The target is HypC, a small hydrogenase assembly protein, here from the Bacteroidota/Chlorobiota group. The site combines its N-terminal segment, a loop bearing a tryptophan, a patch of strands and one face of a helix.

Target sequence: MCLAVPGKVISIDQTDPEMKMAKVNFSGIIKDICVQWLPEVKEGDYVLAHVGMALNILDEKDAKETLELLREMGELDAEMGRDAW

The binder is a nanobody of 123 residues, with starting sequence: EVQLLESGGGEVQPGGSLRLSCAASGFLSSNYFQSWYRQAPGKQREWVSIINVGGVITYAESVKGRFTISRDNAKNTLYLQMSSLRAEDTAVYYCAREDIFRIGGLYWVYEYWGQGTLVTVKP

Predicted complex (target, then binder):
């Protein structure tokens, strides 16, 4: 069982209609993610990704809540000298 | 109980073809994200392909154009059709069910695995 981090869609490349790709920001790390499953996805949406593919568009309130929790966990770990989650 | 049983592995010459099967029990394959992974000797398990509930499919770049994932809902079975096989495709192939859920304000991925089926591509 693995923790999944919400990512914010930065840009969407639709030049290949069979493989729609997005640049997604995962708390400062930008990755190329396939968004083919999510035809309604747009810049600024929050997504969950697994194995390089966006699985869901997240409710914005839920995604922001999750990111705030992860930030708080990371700040606590840094203060206690532990590795980030 | 959720169970996944892979079959169809074997030995094949380079350029050959095999079809792997993954029989699901304890759940309907059509209601879940399902995937294929593989693990070569001495290497980490790597993702090969995934199919979502809506039937949309993505492949790892190393197998794109050579492998096809599909699902037979009547048999509750996931398939991996492999063609143009190469020596680097030699691995134990695993089928998986991918569950996504939210607990404590966090998102989690949990994976149910089969036992695997060995594919050997002779040099």
């Amino acid at each position: 069982m693995c923790l999944a981090v919400p990512g914010k869609v930065i840009s969407i490349d639709q030049t290949d209609p069979e493989m729609k790709m997005a640049k997604v920001n995962f708390s400062g790390i930008i990755k190329d993610i396939c968004v083919q499953w999510l035809p309604e996805v747009k810049e600024g949406d929050y997504v969950l990704a697994h194995v390089g593919m966006a699985l869901n568009i997240l409710d914005e309130k839920d995604a922001k809540e999750t990111l705030e929790l992860l930030r708080e966990m990371g700040e606590l770990d840094a203060e206690m000298g532990r590795d980030a989650w | 109980e959720v169970q996944l049983l892979e079959s169809g592995g074997g030995e094949v010459q380079p350029g050959g073809s095999l079809r792997l099967s993954c029989a699901a029990s304890g759940f309907l394959s059509s209601n879940y994200f399902q995937s294929w992974y593989r693990q070569a000797p001495g290497k980490q398990r790597e993702w090969v392909s995934i199919i979502n509930v809506g039937g949309v499919i993505t492949y790892a770049e190393s197998v794109k154009g050579r492998f096809t994932i599909s699902r037979d809902n009547a048999k509750n079975t996931l398939y991996l059709q492999m063609s143009s096989l190469r020596a680097e495709d030699t691995a134990v192939y695993y089928c998986a069910r991918e569950d996504i859920f939210r607990i404590g304000g966090l998102y989690w991925v949990y994976e149910y695995w089969g036992q695997g089926t060995l594919v050997t591509v002779k040099p």

Residues are numbered sequentially along each chain, not by an antibody scheme. All structures and binding changes here are computed predictions, not laboratory measurements. Each step is compared with the current lead, the best design so far, and its substitutions are carried forward only where stated.

## Step 1: Ile100

Is the binder predicted to bind better with Ile100 to Val, in CDR3?

Result: No, about the same. Ile100 rests against target Leu55, while valine, one carbon smaller, only grazes target Leu48, Leu55 and Asn56. Close packing here seems to contribute little. The starting design remains the current lead.

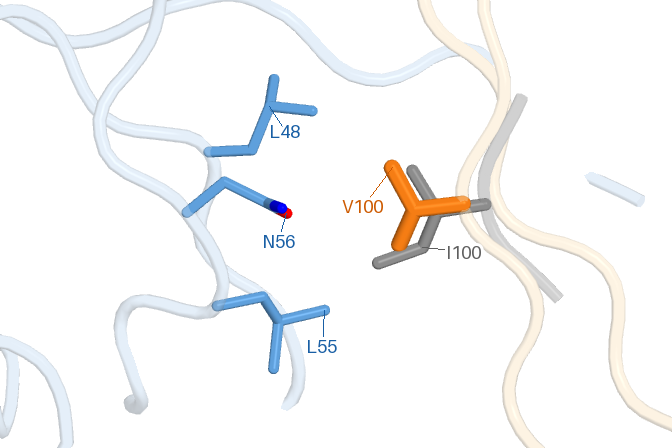
Binder Ile100 to Val, with the old side chain gray, the new one orange, and target Leu48, Leu55 and Asn56 blue. Each close-up shows one of several predicted models, with close polar atoms joined by dashes; a bond that most other predictions lack is treated as absent in the text.

## Step 2: Ile57 and Tyr107

What do Ile57 to Leu in CDR2 and Tyr107 to Met in CDR3 do to predicted affinity?

Result: They lower it. Ile57 has no stable contact with the target, whereas Tyr107 pairs its backbone with target Ala4 and lies against Pro6, Leu48, Leu58 and Thr66. The variant cannot be placed reliably. Losing the ring is the likelier cause, though the two substitutions are not separated.

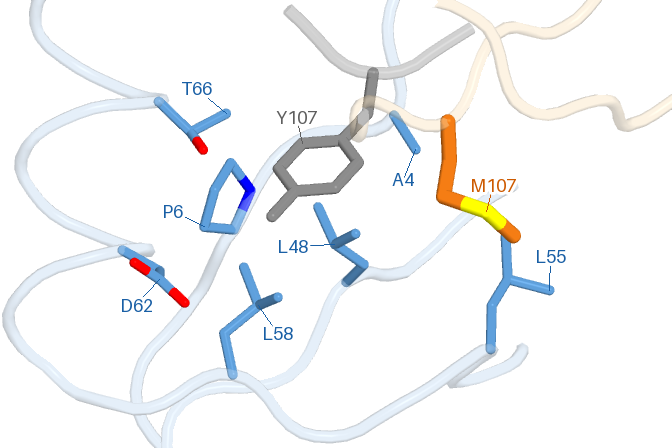
Binder Tyr107 to Met, with target Ala4, Pro6, Leu48, Leu58 and Thr66.

## Step 3: Phe33 and Leu106

With Phe33 to Val in CDR1 and Leu106 to Phe in CDR3, would the binder hold the target more firmly?

Result: Yes, far more firmly, by prediction. Val33 keeps the contact with target Trp37 but gives up Leu55. Phe106 retains target Leu3 and Leu70 and adds Leu69 and Met73, a hydrophobic helix surface suited to a nonpolar ring.

The binder also shifts. Its Trp47 moves from target Val51 to Gln36 and Trp37, its Asn52 trades packing against Trp37 for a hydrogen bond to that residue's backbone, and its Val56 leaves Gln36. Neither substitution can take the credit alone, and both enter the current lead.

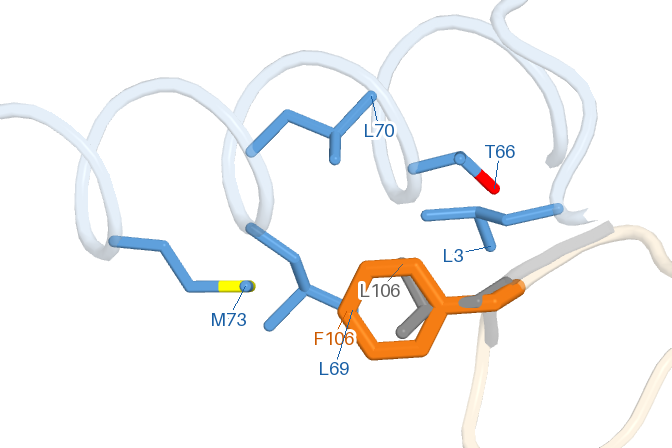
Binder Leu106 to Phe, with target Leu3, Leu69, Leu70 and Met73.

## Step 4: Val33 and Tyr107

Would Val33 to Asn with Tyr107 to Phe likely compromise the binder's hold?

Result: Yes, the predicted hold is far weaker. Asparagine puts a polar amide where valine meets target Trp37, and phenylalanine removes the hydroxyl from a side chain lying against target Leu48, Leu58 and Thr66. Either could be responsible, and there is no dependable model of the complex to distinguish them.

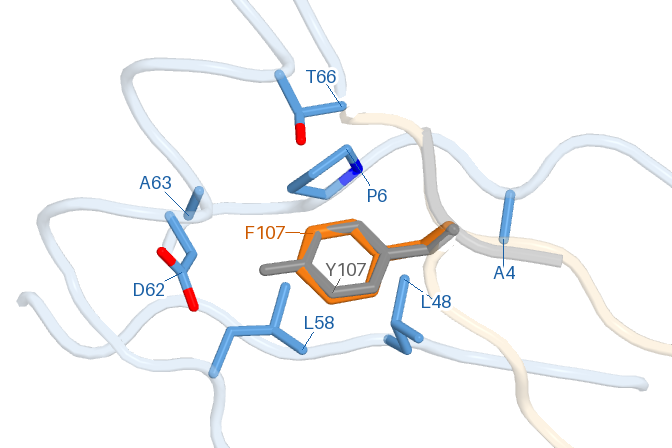
Binder Tyr107 to Phe, with target Ala4, Leu48, Leu58 and Thr66.

## Step 5: Ile100 and Phe106

Do Ile100 to Thr and Phe106 to Tyr weaken the interaction?

Result: Yes, they greatly weaken the modelled interaction. In the current lead, Ile100 touches target Leu48, Leu55 and Asn56, and Phe106 covers target Leu3, Leu69, Leu70 and Met73. Both substitutions bring a hydroxyl to largely nonpolar surfaces, a plausible cost, but the variant's placement is uncertain and neither is tested alone.

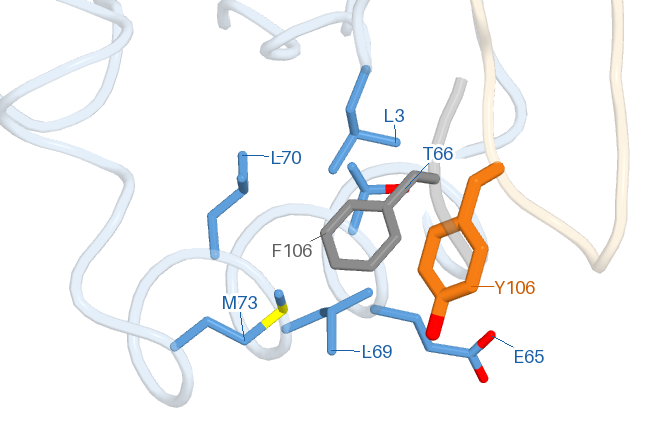
Binder Phe106 to Tyr, with target Leu3, Leu69, Leu70 and Met73.

## Step 6: Glu111

Does the binder bind better with Glu111 to Asp, in CDR3?

Result: No, it is predicted to bind far worse. Glu111 forms a hydrogen bond with target His50. Aspartate keeps the charge but is one methylene shorter, so it may fail to reach. That remains an inference, since no trustworthy bound arrangement emerges.

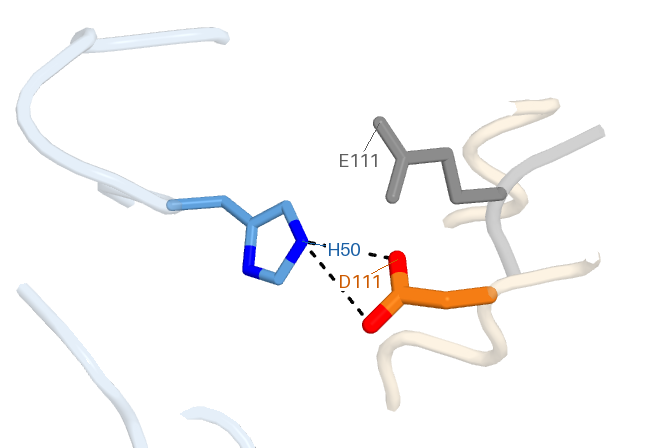
Binder Glu111 to Asp, with target His50.

## Step 7: Val109

What does Val109 to Lys, in CDR3, do to predicted affinity?

Result: It lowers it sharply. Val109 makes a backbone hydrogen bond with target Cys2 and tucks its side chain against Leu55. The variant has no reliable position on the target. A long, charged side chain probably fits poorly where the two backbones run so close.

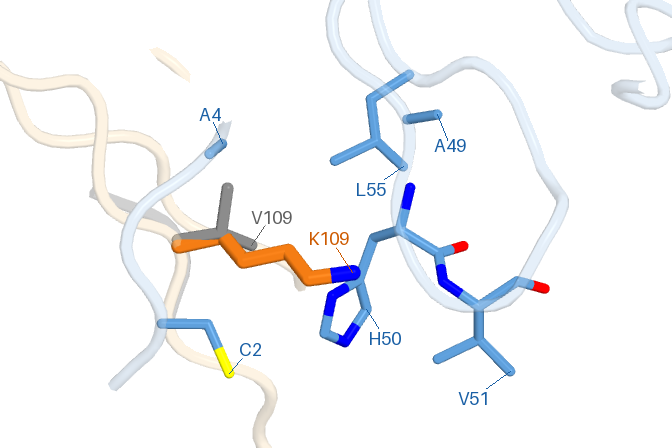
Binder Val109 to Lys, laid onto the earlier design's pose, with target Cys2, Ala4, His50 and Leu55.

## Step 8: Tyr110

With Tyr110 to Asn in CDR3, would the binder hold on more firmly?

Result: Yes, a firmer hold is predicted. Tyrosine lies against target Met1. Asparagine keeps that contact and adds a hydrogen bond to the Met1 backbone. The gain could come from that bond or simply from shedding a bulky ring beside the target's N-terminus. Asn110 joins the current lead.

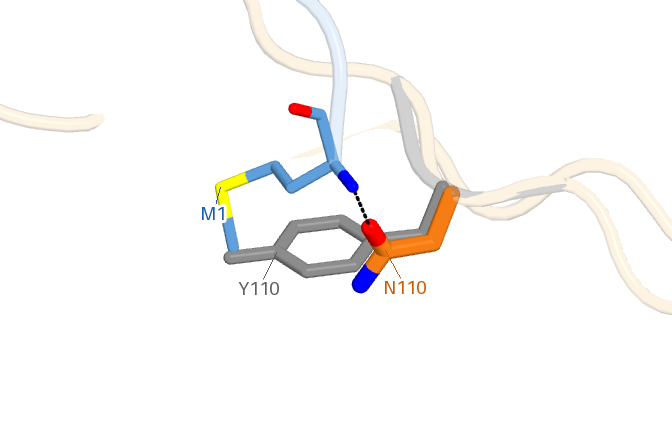
Binder Tyr110 to Asn, with target Met1.

## Step 9: Glu98

Would Glu98 to Lys, in CDR3, likely compromise the hold?

Result: Unlikely; the hold is expected to tighten. In the current lead Glu98 leans on target Leu55, and lysine does the same, so the contacts do not explain the gain. The target is acidic overall and may favor the positive charge. Lys98 is carried forward.

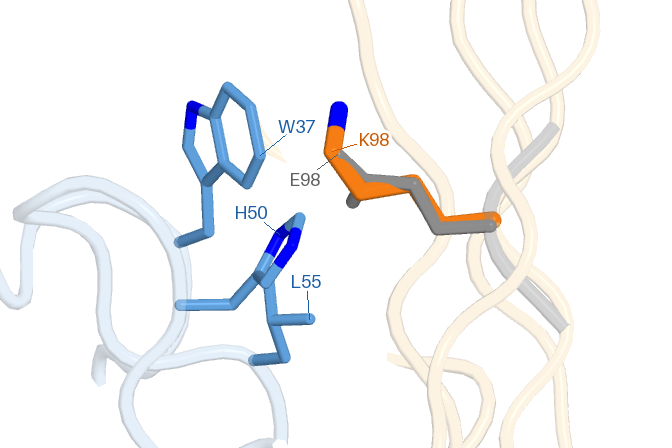
Binder Glu98 to Lys, with target Trp37, His50 and Leu55.

## Step 10: Tyr107

Does Tyr107 to Ile weaken the interaction?

Result: Yes, the predicted interaction is much weaker. Tyrosine spans target Leu48, Leu58 and Thr66 while its backbone bonds to Ala4. The shorter, branched isoleucine probably cannot fill this space between strands and helix, although the modelled complex is too uncertain to show its contacts.

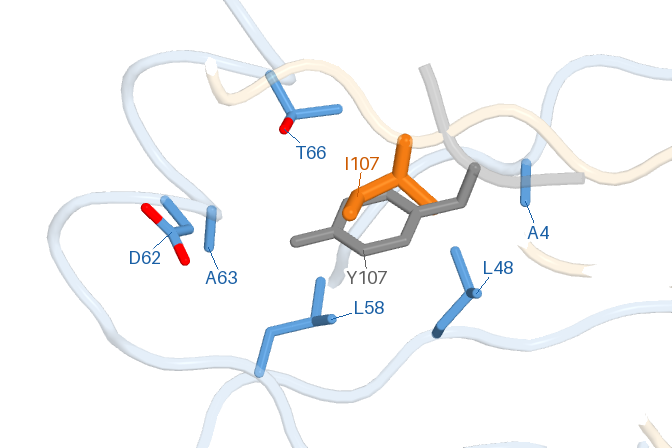
Binder Tyr107 to Ile, with target Ala4, Leu48, Leu58 and Thr66.

## Step 11: Asn52

Does the binder bind better with Asn52 to Asp, in CDR2?

Result: No, computed binding is worse. Asn52 forms hydrogen bonds with target Glu40 and the Trp37 backbone, and sits against Leu38. Aspartate merely brushes Trp37 and Leu38. It lacks the amide's hydrogen bond donor and brings a negative charge near Glu40, which likely outweighs a new contact between binder Tyr107 and target Pro6.

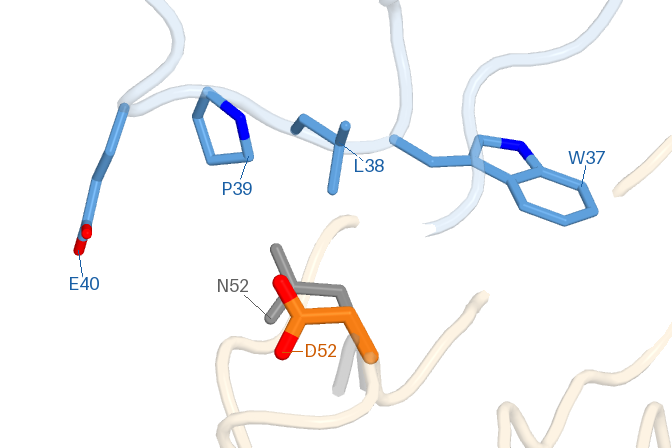
Binder Asn52 to Asp, with target Trp37, Leu38, Pro39 and Glu40.

## Step 12: Thr58 and Phe106

What do Thr58 to Ala in CDR2 and Phe106 to Gly do to affinity?

Result: They lower predicted affinity steeply. Thr58 only skims target Gln36, Trp37 and Pro39, while Phe106 covers target Leu3 and the hydrophobic helix face. Glycine removes that cover and may loosen CDR3. The variant cannot be positioned with confidence, and the alanine may share the blame.

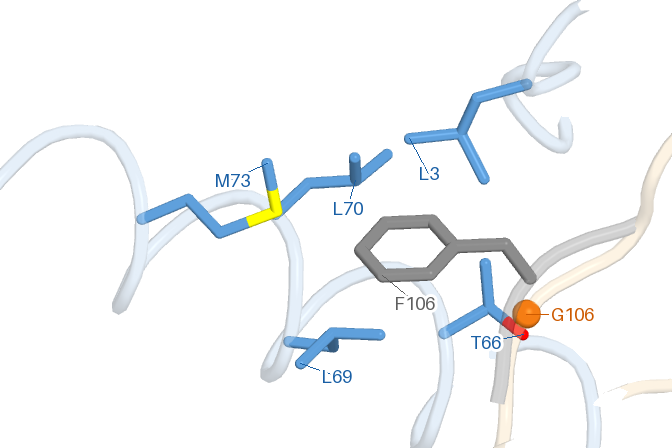
Binder Phe106 to Gly, with target Leu3, Leu69, Leu70 and Met73.

## Step 13: Phe106

With Phe106 to Ile, would the binder hold on more firmly?

Result: No, about as firmly as before in the prediction. Isoleucine keeps target Leu69 and Leu70 but loses Leu3 and Met73. Meanwhile binder Lys98 gains target Trp37, and binder Tyr107 gains target Pro6. A sizeable nonpolar side chain seems sufficient here, even without a ring. Phe106 stays.

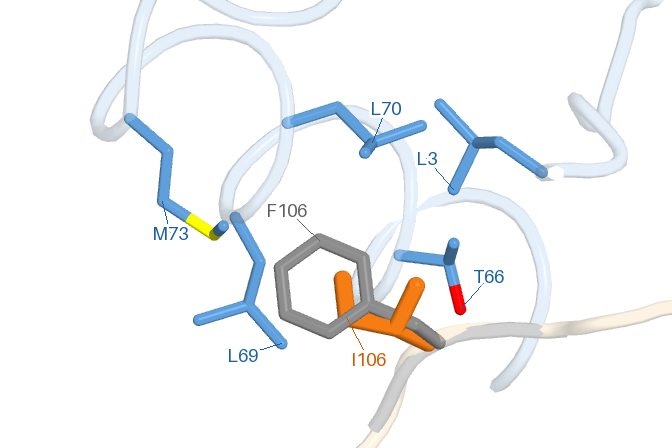
Binder Phe106 to Ile, with target Leu3, Leu69, Leu70 and Met73.

## Step 14: Thr58

Would Thr58 to Tyr likely compromise the hold?

Result: Yes, the modelled hold weakens. Tyrosine settles against target Trp37, which threonine hardly reaches, but three contacts disappear: binder Tyr37 with target Trp37, binder Trp47 with target Gln36, and the hydrogen bond from binder Asn52 to target Glu40. The large ring seems to disturb its neighbors. New contacts from binder Lys98 and Glu111 to target His50, and from binder Tyr107 to target Pro6, do not compensate.

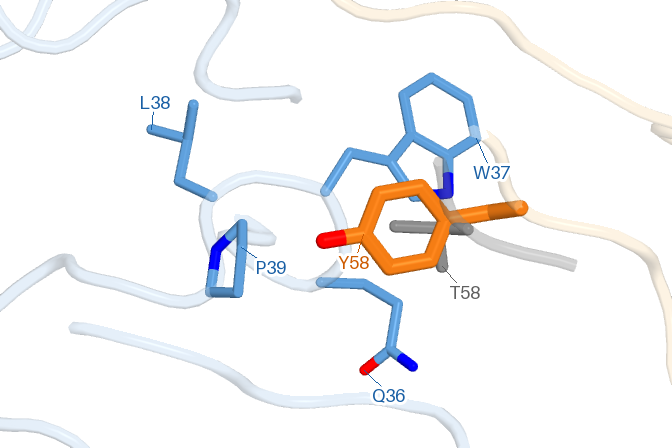
Binder Thr58 to Tyr, with target Gln36, Trp37, Leu38 and Pro39.

## Step 15: Thr58

Does Thr58 to Val weaken the interaction?

Result: Yes, a large weakening is predicted. Valine swaps threonine's hydroxyl for a methyl group and contacts target Trp37 and Met53. Binder Asn52 loses both its hydrogen bonds to the target, and binder Tyr37 loses target Trp37. Since valine is close to threonine in size, bulk alone is not the explanation. A small polar residue here may help keep CDR2 aligned with the target loop.

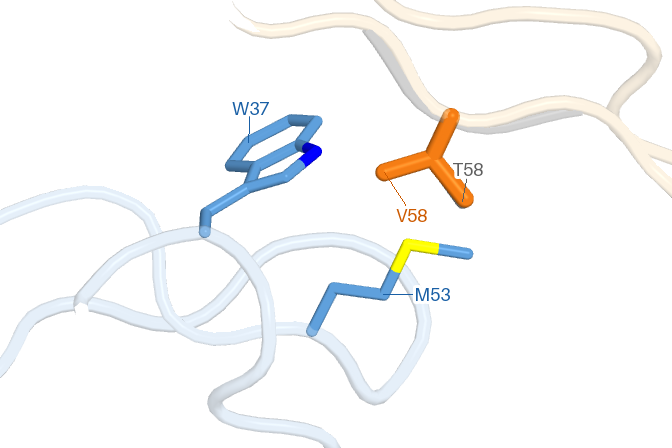
Binder Thr58 to Val, the old binder laid onto the new pose, with target Trp37 and Met53.

## Step 16: Tyr107

Does the binder bind better with Tyr107 to Val?

Result: No, predicted binding is far worse. Valine preserves the backbone bond to target Ala4 and touches Ala4 and Leu48, but no longer reaches Leu58 or Thr66. Binder Lys98 and Ile103 pick up target Trp37 and Met1, respectively, without making up the loss. As with isoleucine, the side chain appears too short to bridge strands and helix.

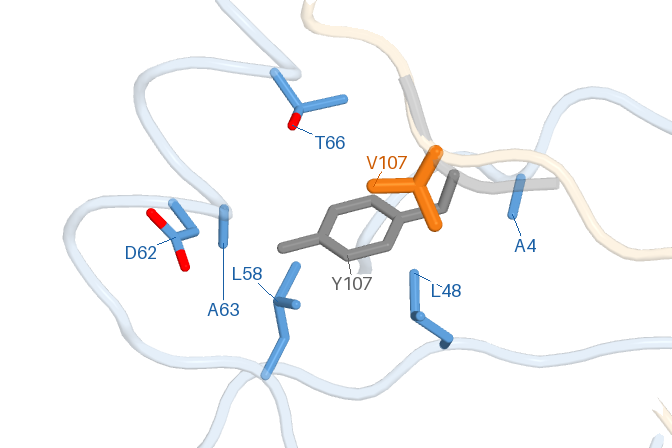
Binder Tyr107 to Val, with target Ala4, Leu48, Leu58 and Thr66.

## Step 17: Val109

What does Val109 to Tyr do to affinity?

Result: It greatly lowers the computed affinity. The backbone bond to target Cys2 survives, but the side chain leaves target His50 and Leu55 for Cys2 and Ala4. Added contacts from binder Ile100 to target Asn56 and binder Tyr107 to target Pro6 do not offset this. Together with lysine, the outcome suggests a space suited to a compact nonpolar residue.

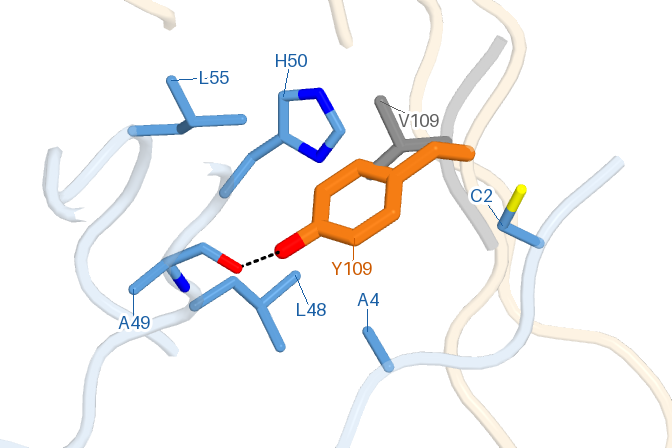
Binder Val109 to Tyr, with target Cys2, Ala4, His50 and Leu55.

## Step 18: Asn110

With Asn110 to Leu, would the binder hold on more firmly?

Result: No, the expected hold is about the same. Leucine still lies against target Met1 but makes no hydrogen bond to it, and binder Phe101 loses its Met1 contact. That bond therefore looks dispensable, and the gain in step 8 may owe more to removing the tyrosine ring. Asn110 stays.

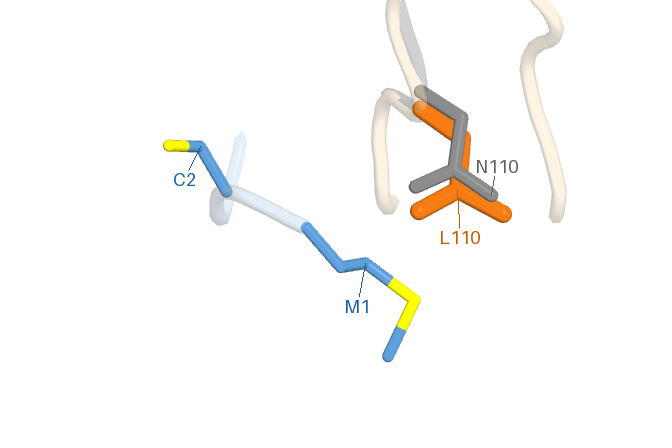
Binder Asn110 to Leu, with target Met1 and Cys2.

## What the predictions favor

The best design of the series carries Phe33 to Val, Glu98 to Lys, Leu106 to Phe and Tyr110 to Asn. It is predicted to bind far better than the start, with a confidently modelled interface.

Final sequence: EVQLLESGGGEVQPGGSLRLSCAASGFLSSNYVQSWYRQAPGKQREWVSIINVGGVITYAESVKGRFTISRDNAKNTLYLQMSSLRAEDTAVYYCARKDIFRIGGFYWVNEYWGQGTLVTVKP

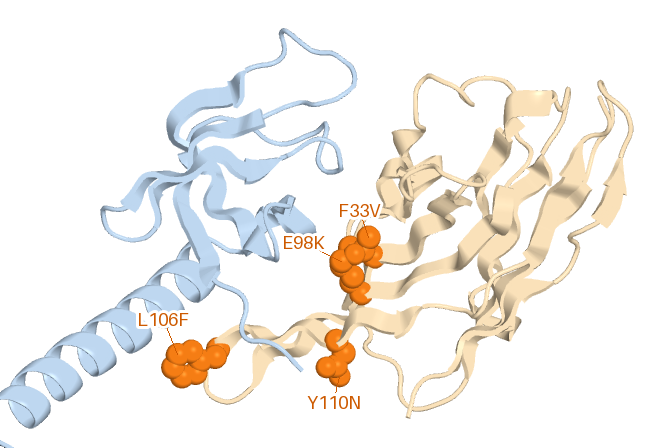
The final complex, with the target pale blue, the binder pale orange and the side chains that differ from the start as orange spheres.

CDR3 carries most of the interface. Binder residues 107 and 109 pair their backbones with target Ala4 and Cys2, and binder Trp108 covers the target's first three residues. Binder Arg102 forms salt bridges with target Asp62 and Glu65, although neither it nor Trp108 is varied here. On the other side, CDR2 and the binder's framework residues Tyr37 and Trp47 gather around target Trp37.

In CDR3, the predictions favor a substantial hydrophobic residue at 106, tyrosine at 107, compact valine at 109 and glutamate's full length at 111. They prefer lysine to glutamate at 98, and asparagine or leucine to tyrosine at 110, while 100 accepts isoleucine or valine in the starting design. In CDR2, they favor asparagine's donor amide at 52 and threonine at 58. Valine at 33 is supported only as part of a pair.

They disfavor short branched residues at 107, long or bulky ones at 109, an acid facing target Glu40, and extra packing at 58 that comes at the expense of neighboring hydrogen bonds.